# Rubrerythrin and a Three-Sided Helix: A Study in Molecular Recognition

The target is rubrerythrin, from bacteria.

Target sequence: MSELFKISEIVEMAVLIETNGEVFYNSLQESAQDAQAREVFAYLAGEEKRHKATFEKMGESLAKYQPVESYSGEYAAYMKALADDNVFTQRNVGGNLAQKATSAMEAVDMALKFEKDSILFFEGMRRFVPEKKHPTIDKMIEEEKTHIVKLKELKE

Starting binder, a minibinder of 86 residues: SPFSFSEIKIILLFFRIKLIMYAPKGDKKAIDEVFEQLFEFAEEIIKDIKDREDKKEILEEINKILPGVKSEKAKEIKRKLKQALS

In silico complex, binder last:
Amino acid sequence: MSELFKISEIVEMAVLIETNGEVFYNSLQESAQDAQAREVFAYLAGEEKRHKATFEKMGESLAKYQPVESYSGEYAAYMKALADDNVFTQRNVGGNLAQKATSAMEAVDMALKFEKDSILFFEGMRRFVPEKKHPTIDKMIEEEKTHIVKLKELKE
Amino acid sequence: SPFSFSEIKIILLFFRIKLIMYAPKGDKKAIDEVFEQLFEFAEEIIKDIKDREDKKEILEEINKILPGVKSEKAKEIKRKLKQALS
Repeated sequence: MSELFKISEIVEMAVLIETNGEVFYNSLQESAQDAQAREVFAYLAGEEKRHKATFEKMGESLAKYQPVESYSGEYAAYMKALADDNVFTQRNVGGNLAQKATSAMEAVDMALKFEKDSILFFEGMRRFVPEKKHPTIDKMIEEEKTHIVKLKELKE
Repeated sequence: SPFSFSEIKIILLFFRIKLIMYAPKGDKKAIDEVFEQLFEFAEEIIKDIKDREDKKEILEEINKILPGVKSEKAKEIKRKLKQALS
């Protein structure tokens, strides 16, 4: 399992995911009509930005990820199909999925999916990083769980 | 295969993200290497899939990452997926 992916690659993936989350929550904040929802989405965007900075420090040798503008040649249709199902991987990230939300409830459901997928990713990441990094990852997992609670409160 | 369904989902997610990270650089060799690793992983999972209770869920997850590409290896894996589902 560990031979499939380098630690540097996993940390770079984490930076990408947090960048996408920040954009996603900022877009939800901008479109939300409910004041409570706007406040929650703004808070979550800030949390994703803080998580991004944590992962950037963890992988100091990583080049900054640039969002994919287009896929070229024989891979274009293939890469688009891979990206379309997930906030993490969608090209022109976060904002495009936020624009697809047709209701406040749908926006909250997309956010809940993002938080649950982030937990899955961090659980996987934990298996690849050194044990001394586990407390940092575990704290982030617990924070993502609190984000789920905040989002569920918006549905009440 | 010794992988749980959760482990398979995580590994497939990592492959998807890795492809997205490297595709913009236009490095065909690097992208082809990622596909080769993904295909080897998928083939290993399919080899032992028959005895798993979570067979349908696993095959569905593999199908999400193996679209209709022109690679002969991908075509072979898709045939094995169809056989495993029938």

Every structure and every binding outcome described here was computed, not measured in the laboratory.

## Trial 1: I17K/Y22L

I17K and Y22L, both in the binder's first helix, were together predicted to diminish binding by a wide margin, so the starting design stayed the best so far. I17 had packed against the target's M13, I17 and F121, while Y22 had hydrogen-bonded to the target's E9 and lain against it. The model found no reliable placement for the variant. A likely reason is that lysine brought a charge into a greasy contact and leucine could not replace tyrosine's hydrogen bond.

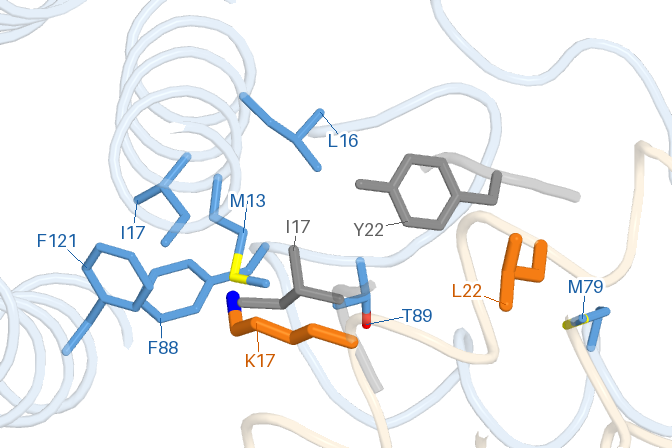
I17K and Y22L near target residues M13, I17 and F121, with the old side chains in gray, the new ones in orange and the target's residues in blue. Dashes in these pictures mark polar contacts in a single prediction; some don't hold up in repeat predictions, and the text doesn't count them.

## Trial 2: K18S/Y22S/K64S

K18S and Y22S changed helix 1, and K64S changed helix 3. The trio came out far behind in the prediction and was dropped. In the best design so far, K18 formed a salt bridge with the target's E9 and packed on F5 and M13, Y22 hydrogen-bonded to E9, and K64 made only slight contact with L82. No trustworthy pose emerged for the variant. Serine is short and uncharged, so the loss of K18's attraction to E9 probably mattered, though the trial cannot separate the three mutations.

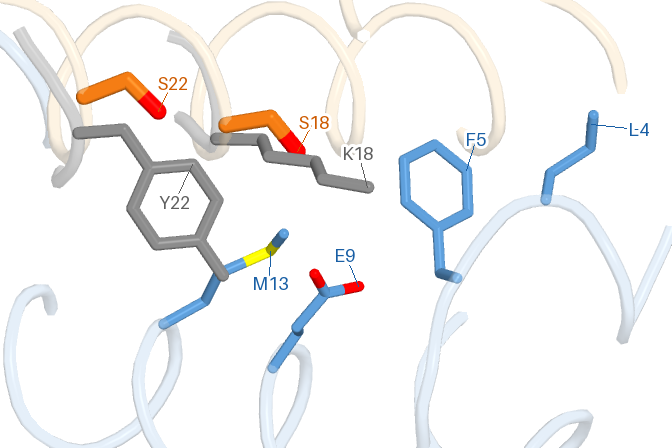
K18S and Y22S beside target residues L4, F5, E9 and M13.

## Trial 3: L13F/K18N

L13F and K18N, both in helix 1, were computed to be strongly unfavorable as a pair, and the best design so far was kept. L13 had packed on the target's F88 and F121, and K18 had paired with E9. The variant's position on the target could not be predicted with confidence. Asparagine carries no charge and so cannot form lysine's salt bridge, which may explain part of the loss; the share due to the bulkier phenylalanine is unknown.

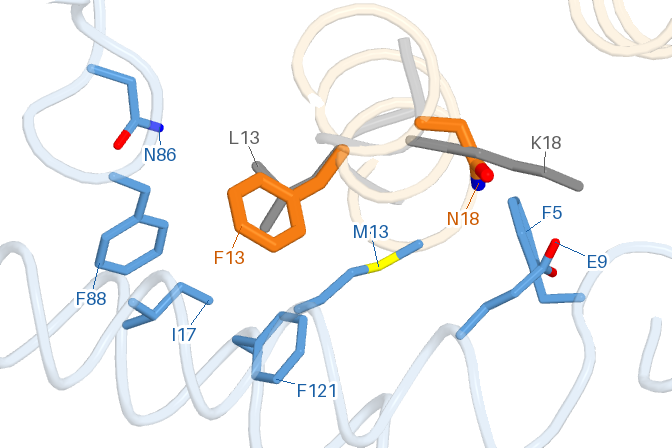
L13F and K18N, with target residues E9, M13, F88 and F121 among those drawn.

## Trial 4: K9L/I31V

K9L in helix 1 and I31V in helix 2 were predicted to leave binding about where it was, and the best design so far was retained. K9 had packed on the target's L120; L9 made only light contact there. At position 31, valine moved its contact from Y75 to the neighboring Y71. Isoleucine and valine are both branched and hydrophobic, so a small effect at that position is plausible.

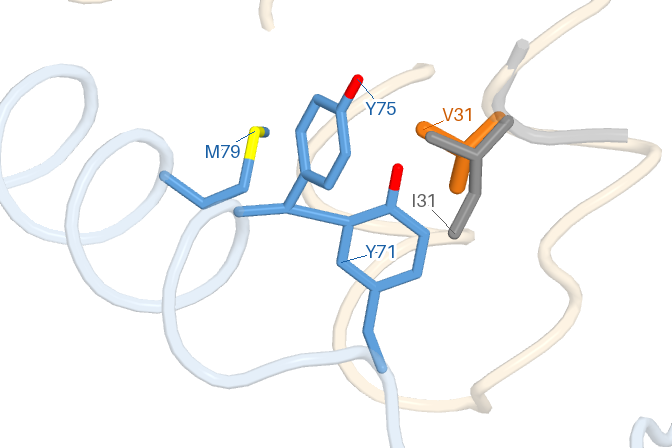
I31V near target residues Y71, Y75 and M79.

## Trial 5: F14M/I20T/P24L

F14M, I20T and P24L, all in helix 1, came out far ahead in the prediction, and the triple mutant became the best design so far. M14 kept most of F14's contacts, packing on the target's F5, I10, F121, G124 and F128. T20 gave up packing on A83 and T89 for a slight touch on L16, while L24 moved from V68 to L16. Elsewhere, K25 gained a salt bridge with E12, although E7 no longer packed on R127 and kept only its salt bridge. Methionine's flexible, greasy side chain may suit the site at position 14, but no single mutation can be given the credit.

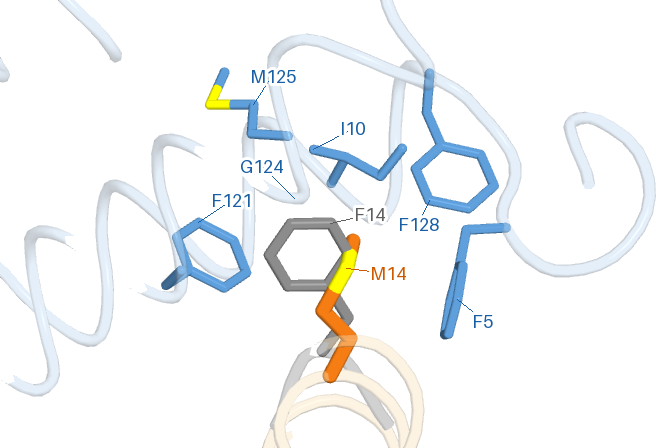
F14M among target residues F5, I10, F121, G124 and F128.

## Trial 6: I10L/K18F/Q37L

I10L and K18F in helix 1, with Q37L in helix 2, were predicted to diminish binding greatly; none was carried forward. I10 had packed on the target's L120, and Q37 had lightly touched L4. K18 had done more: its side chain hydrogen-bonded to the backbone of L4 and formed a salt bridge with E9. The variant had no dependable pose. Phenylalanine can offer hydrophobic contact but not lysine's charge, a probable contributor to the loss.

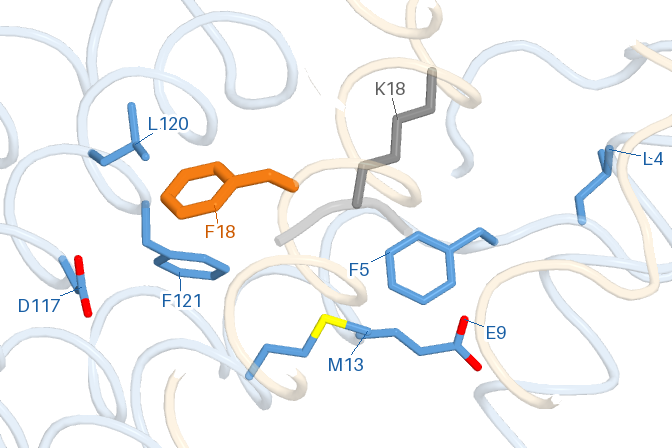
K18F near target residues L4, F5, E9 and M13.

## Trial 7: L13V/L24A

L13V and L24A, both in helix 1, came out behind in the prediction, so the best design so far stood. L13 had made light contact with the target's D117, L120 and F121, and V13 only brushed F88. A24 packed on Y71 where L24 had packed on L16. E7 regained packing on R127, but this did not offset the predicted loss. Both new side chains are smaller, which may have left less hydrophobic surface in contact.

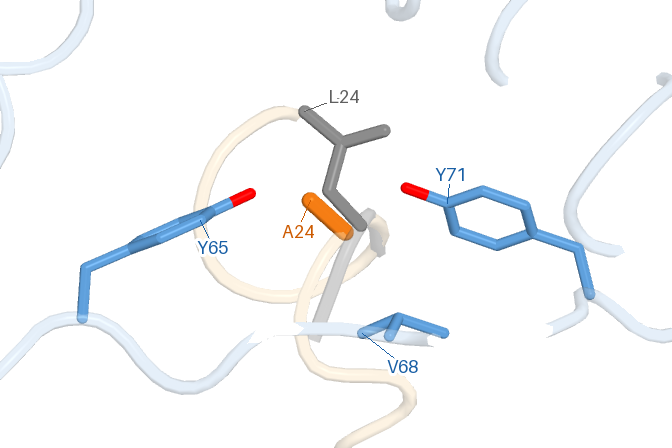
L24A near target residues Y65, V68 and Y71.

## Trial 8: F3Y/S71T/L81V

F3Y and S71T, in loops, and L81V, in helix 4, were computed to be neutral overall, and the best design so far did not change. F3 had packed on the target's M1, whereas Y3 only lightly touched L4. Positions 71 and 81 had no lasting contact with the target before or after, which fits the small effect. T20 also firmed up its contact with L16, without a clear predicted benefit.

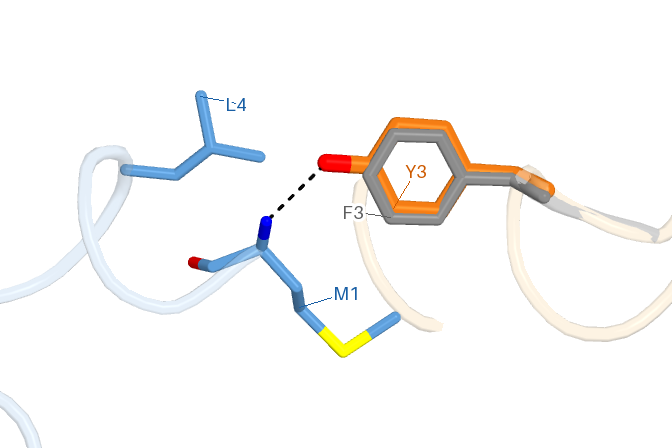
F3Y beside target residues M1 and L4.

## Trial 9: F3W/M14T/I17D

F3W in the N-terminal loop, with M14T and I17D in helix 1, was predicted to diminish binding severely, and the best design so far was kept. M14 had covered the target's F5, I10, F121, G124 and F128, and I17 had packed on M13, I17 and F121. The model gave no convincing pose for the variant. Aspartate's charge and threonine's polarity are both poorly suited to such hydrophobic surroundings, the likeliest reason for the loss.

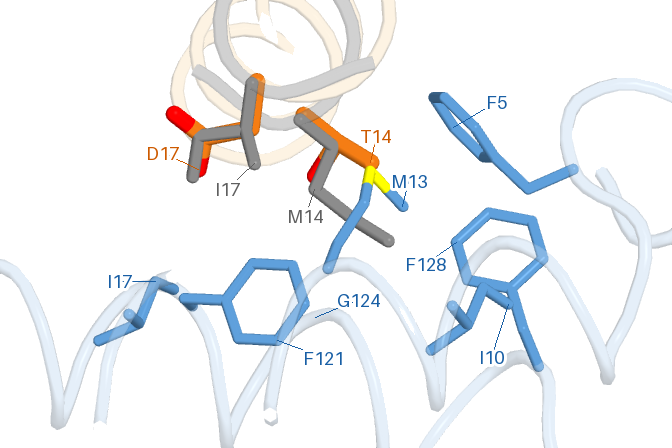
M14T and I17D among target residues including F5, M13, I17, F121 and F128.

## Trial 10: T20V/K25E

T20V and K25E, both in helix 1, were together computed to be unfavorable, leaving the best design so far in place. V20 packed on the target's L82 and T89, more than T20's light touch on L16. K25, however, had formed a salt bridge with E12, and E25 put a second negative charge near it. Repulsion between them probably outweighed the contacts gained by valine. K18 also lost its packing on M13.

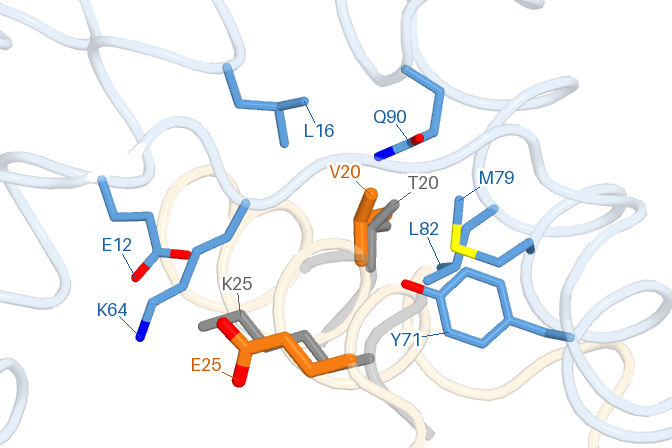
T20V and K25E, with target residues E12, L16 and L82 among those drawn.

## Trial 11: E7Q/M21F

E7Q and M21F, both in helix 1, came out behind in the prediction and were not kept. E7 had formed a salt bridge with the target's R127; Q7, which has no charge, made only slight contact. M21 had packed on E9, E12 and M13, while F21 kept the last two and exchanged E9 for L16. The binder's placement moved, and K18 lost its packing on E9. Loss of the charge pair at R127 is a reasonable partial explanation.

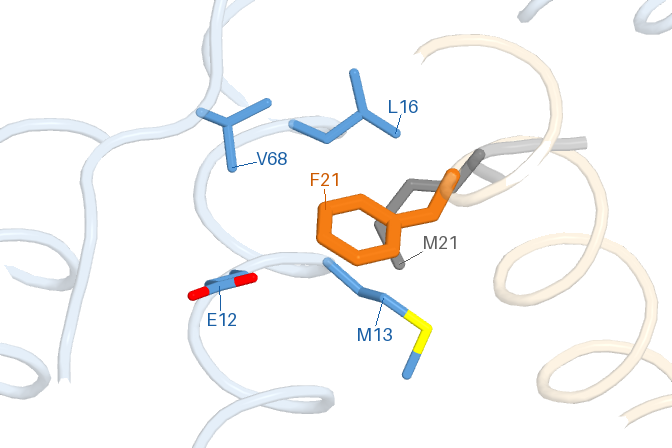
M21F near target residues E12, M13, L16 and V68.

## Trial 12: F15L/I17V

F15L and I17V, both in helix 1, were predicted to boost binding, and the double mutant became the best design so far. L15 still packed on the target's F5. V17 kept I17's contacts with M13, I17 and F121 and added F88, which L13 now packed on too. Some contacts were lost: K18 no longer packed on E9, nor F41 on L4. Both replacements stayed hydrophobic while becoming smaller, which may suit this part of the site.

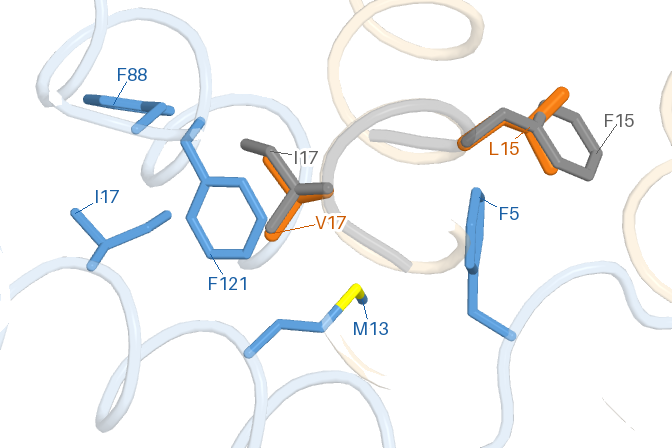
I17V and F15L among target residues F5, M13, I17, F88 and F121.

## Trial 13: V69F/A74N

V69F in a loop and A74N in helix 4 were predicted to make little difference, and the best design so far remained. Both V69 and F69 packed on the target's Y78, and position 74 had no stable contact with either residue. V17 lost its packing on F121. The larger ring at position 69 reached no additional target residue, in keeping with the flat result.

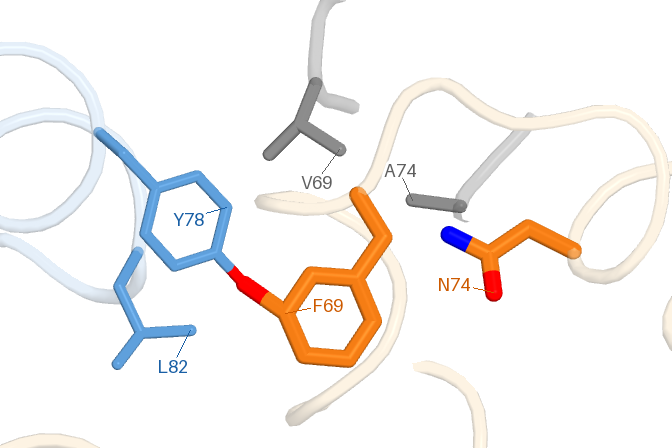
V69F and A74N near target residues Y78 and L82.

## Trial 14: L19A/E43K

L19A in helix 1 and E43K in helix 2 came out ahead in the prediction, and the pair was carried into the best design so far. The contacts do not readily explain why. L19 had packed on the target's L82, but A19 had no steady contact, and position 43 had none before or after. The binder's placement shifted, with I11 gaining F128 and F35 losing Y78.

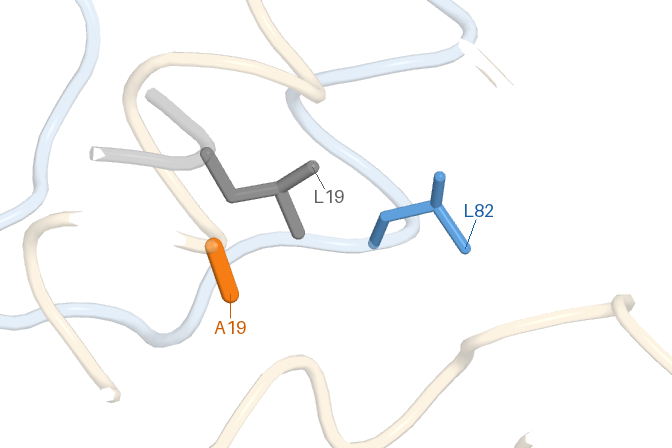
L19A beside target residue L82.

## Trial 15: L13R/R16F/V17I

L13R, R16F and V17I, all in helix 1, were computed to be highly unfavorable together, so the best design so far was unchanged. L13 had packed on the target's F88 and F121, but R13 only grazed L120. R16 had formed a salt bridge with D84 and packed on T89; F16 packed on L82 instead. I17 kept M13 and F121 but lost I17 and F88. Putting a charge at position 13 while removing one at position 16 probably did much of the harm.

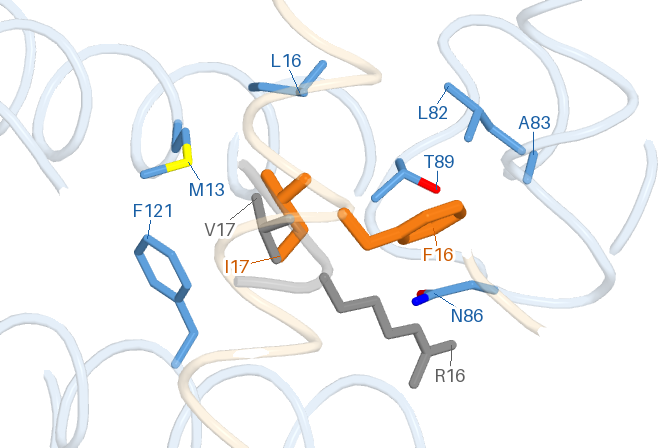
V17I and R16F, with target residues M13, L82, T89 and F121 among those drawn.

## Trial 16: L15Y/K70M

L15Y in helix 1 and K70M in a loop were together predicted to diminish binding sharply, and neither was kept. Y15 still packed on the target's F5, while M70 lost K70's slight contacts with Y78 and L82. The binder's placement shifted, and R16 lost its salt bridge with D84, as K18 did its hydrogen bond to the backbone of L4. Tyrosine's larger, more polar side chain may have fitted less well, though the pair leaves this uncertain.

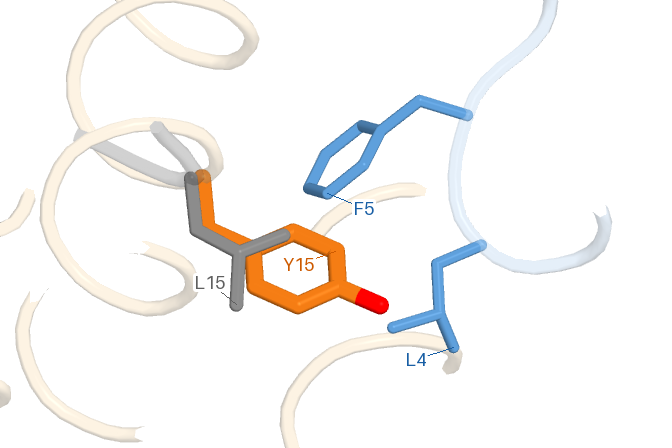
L15Y near target residues L4 and F5.

## The Best Design

The best design overall was the one from trial 14, predicted to bind far better than the starting design. It carried F14M, F15L, I17V, L19A, I20T, P24L and E43K.

Final binder sequence: SPFSFSEIKIILLMLRVKATMYALKGDKKAIDEVFEQLFEFAKEIIKDIKDREDKKEILEEINKILPGVKSEKAKEIKRKLKQALS

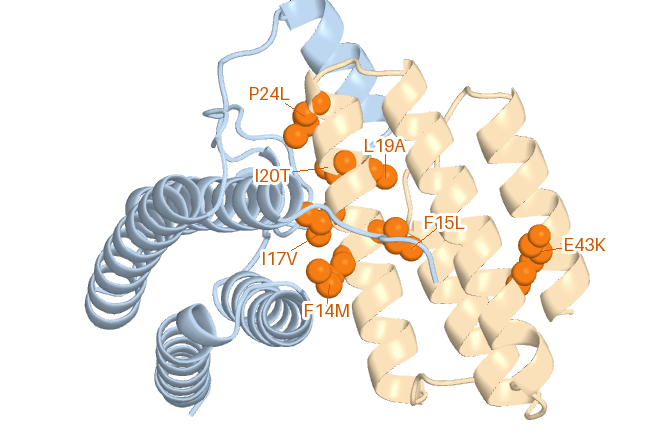
The whole final complex, with the target in pale blue, the binder in pale orange and the side chains that differ from the start as orange spheres.

## What This Target Wants from a Binder

The predictions favor a binder whose first helix carries most of the interface. Its greasy face, at positions 10, 13, 14, 15 and 17, meets the target's F5, M13, I17, F88, L120, F121 and F128. Leucine at 13, methionine at 14, leucine at 15 and valine at 17 were the residues kept. Lysine or aspartate at 17, threonine at 14 and arginine at 13 all appeared in large predicted losses. Size matters too: phenylalanine or valine at 13, and tyrosine at 15, also fell behind, always alongside other mutations.

Around that face, charges should oppose the target's own. The predictions favor an acid at 7 facing R127, and positive side chains at 16, 18 and 25 facing D84, E9 and E12. Position 18 gave the most consistent signal: serine, asparagine and phenylalanine each came in a combination with a large predicted loss. Tyrosine at 22, bonded to E9, is also best kept, since leucine and serine there fared no better.

Positions 9, 31 and 69 tolerated the hydrophobic swaps tried. The gain from L19A/E43K is a reminder that contacts alone do not account for every prediction. Above all, avoid charge in the greasy face and lost or reversed charge at its rim.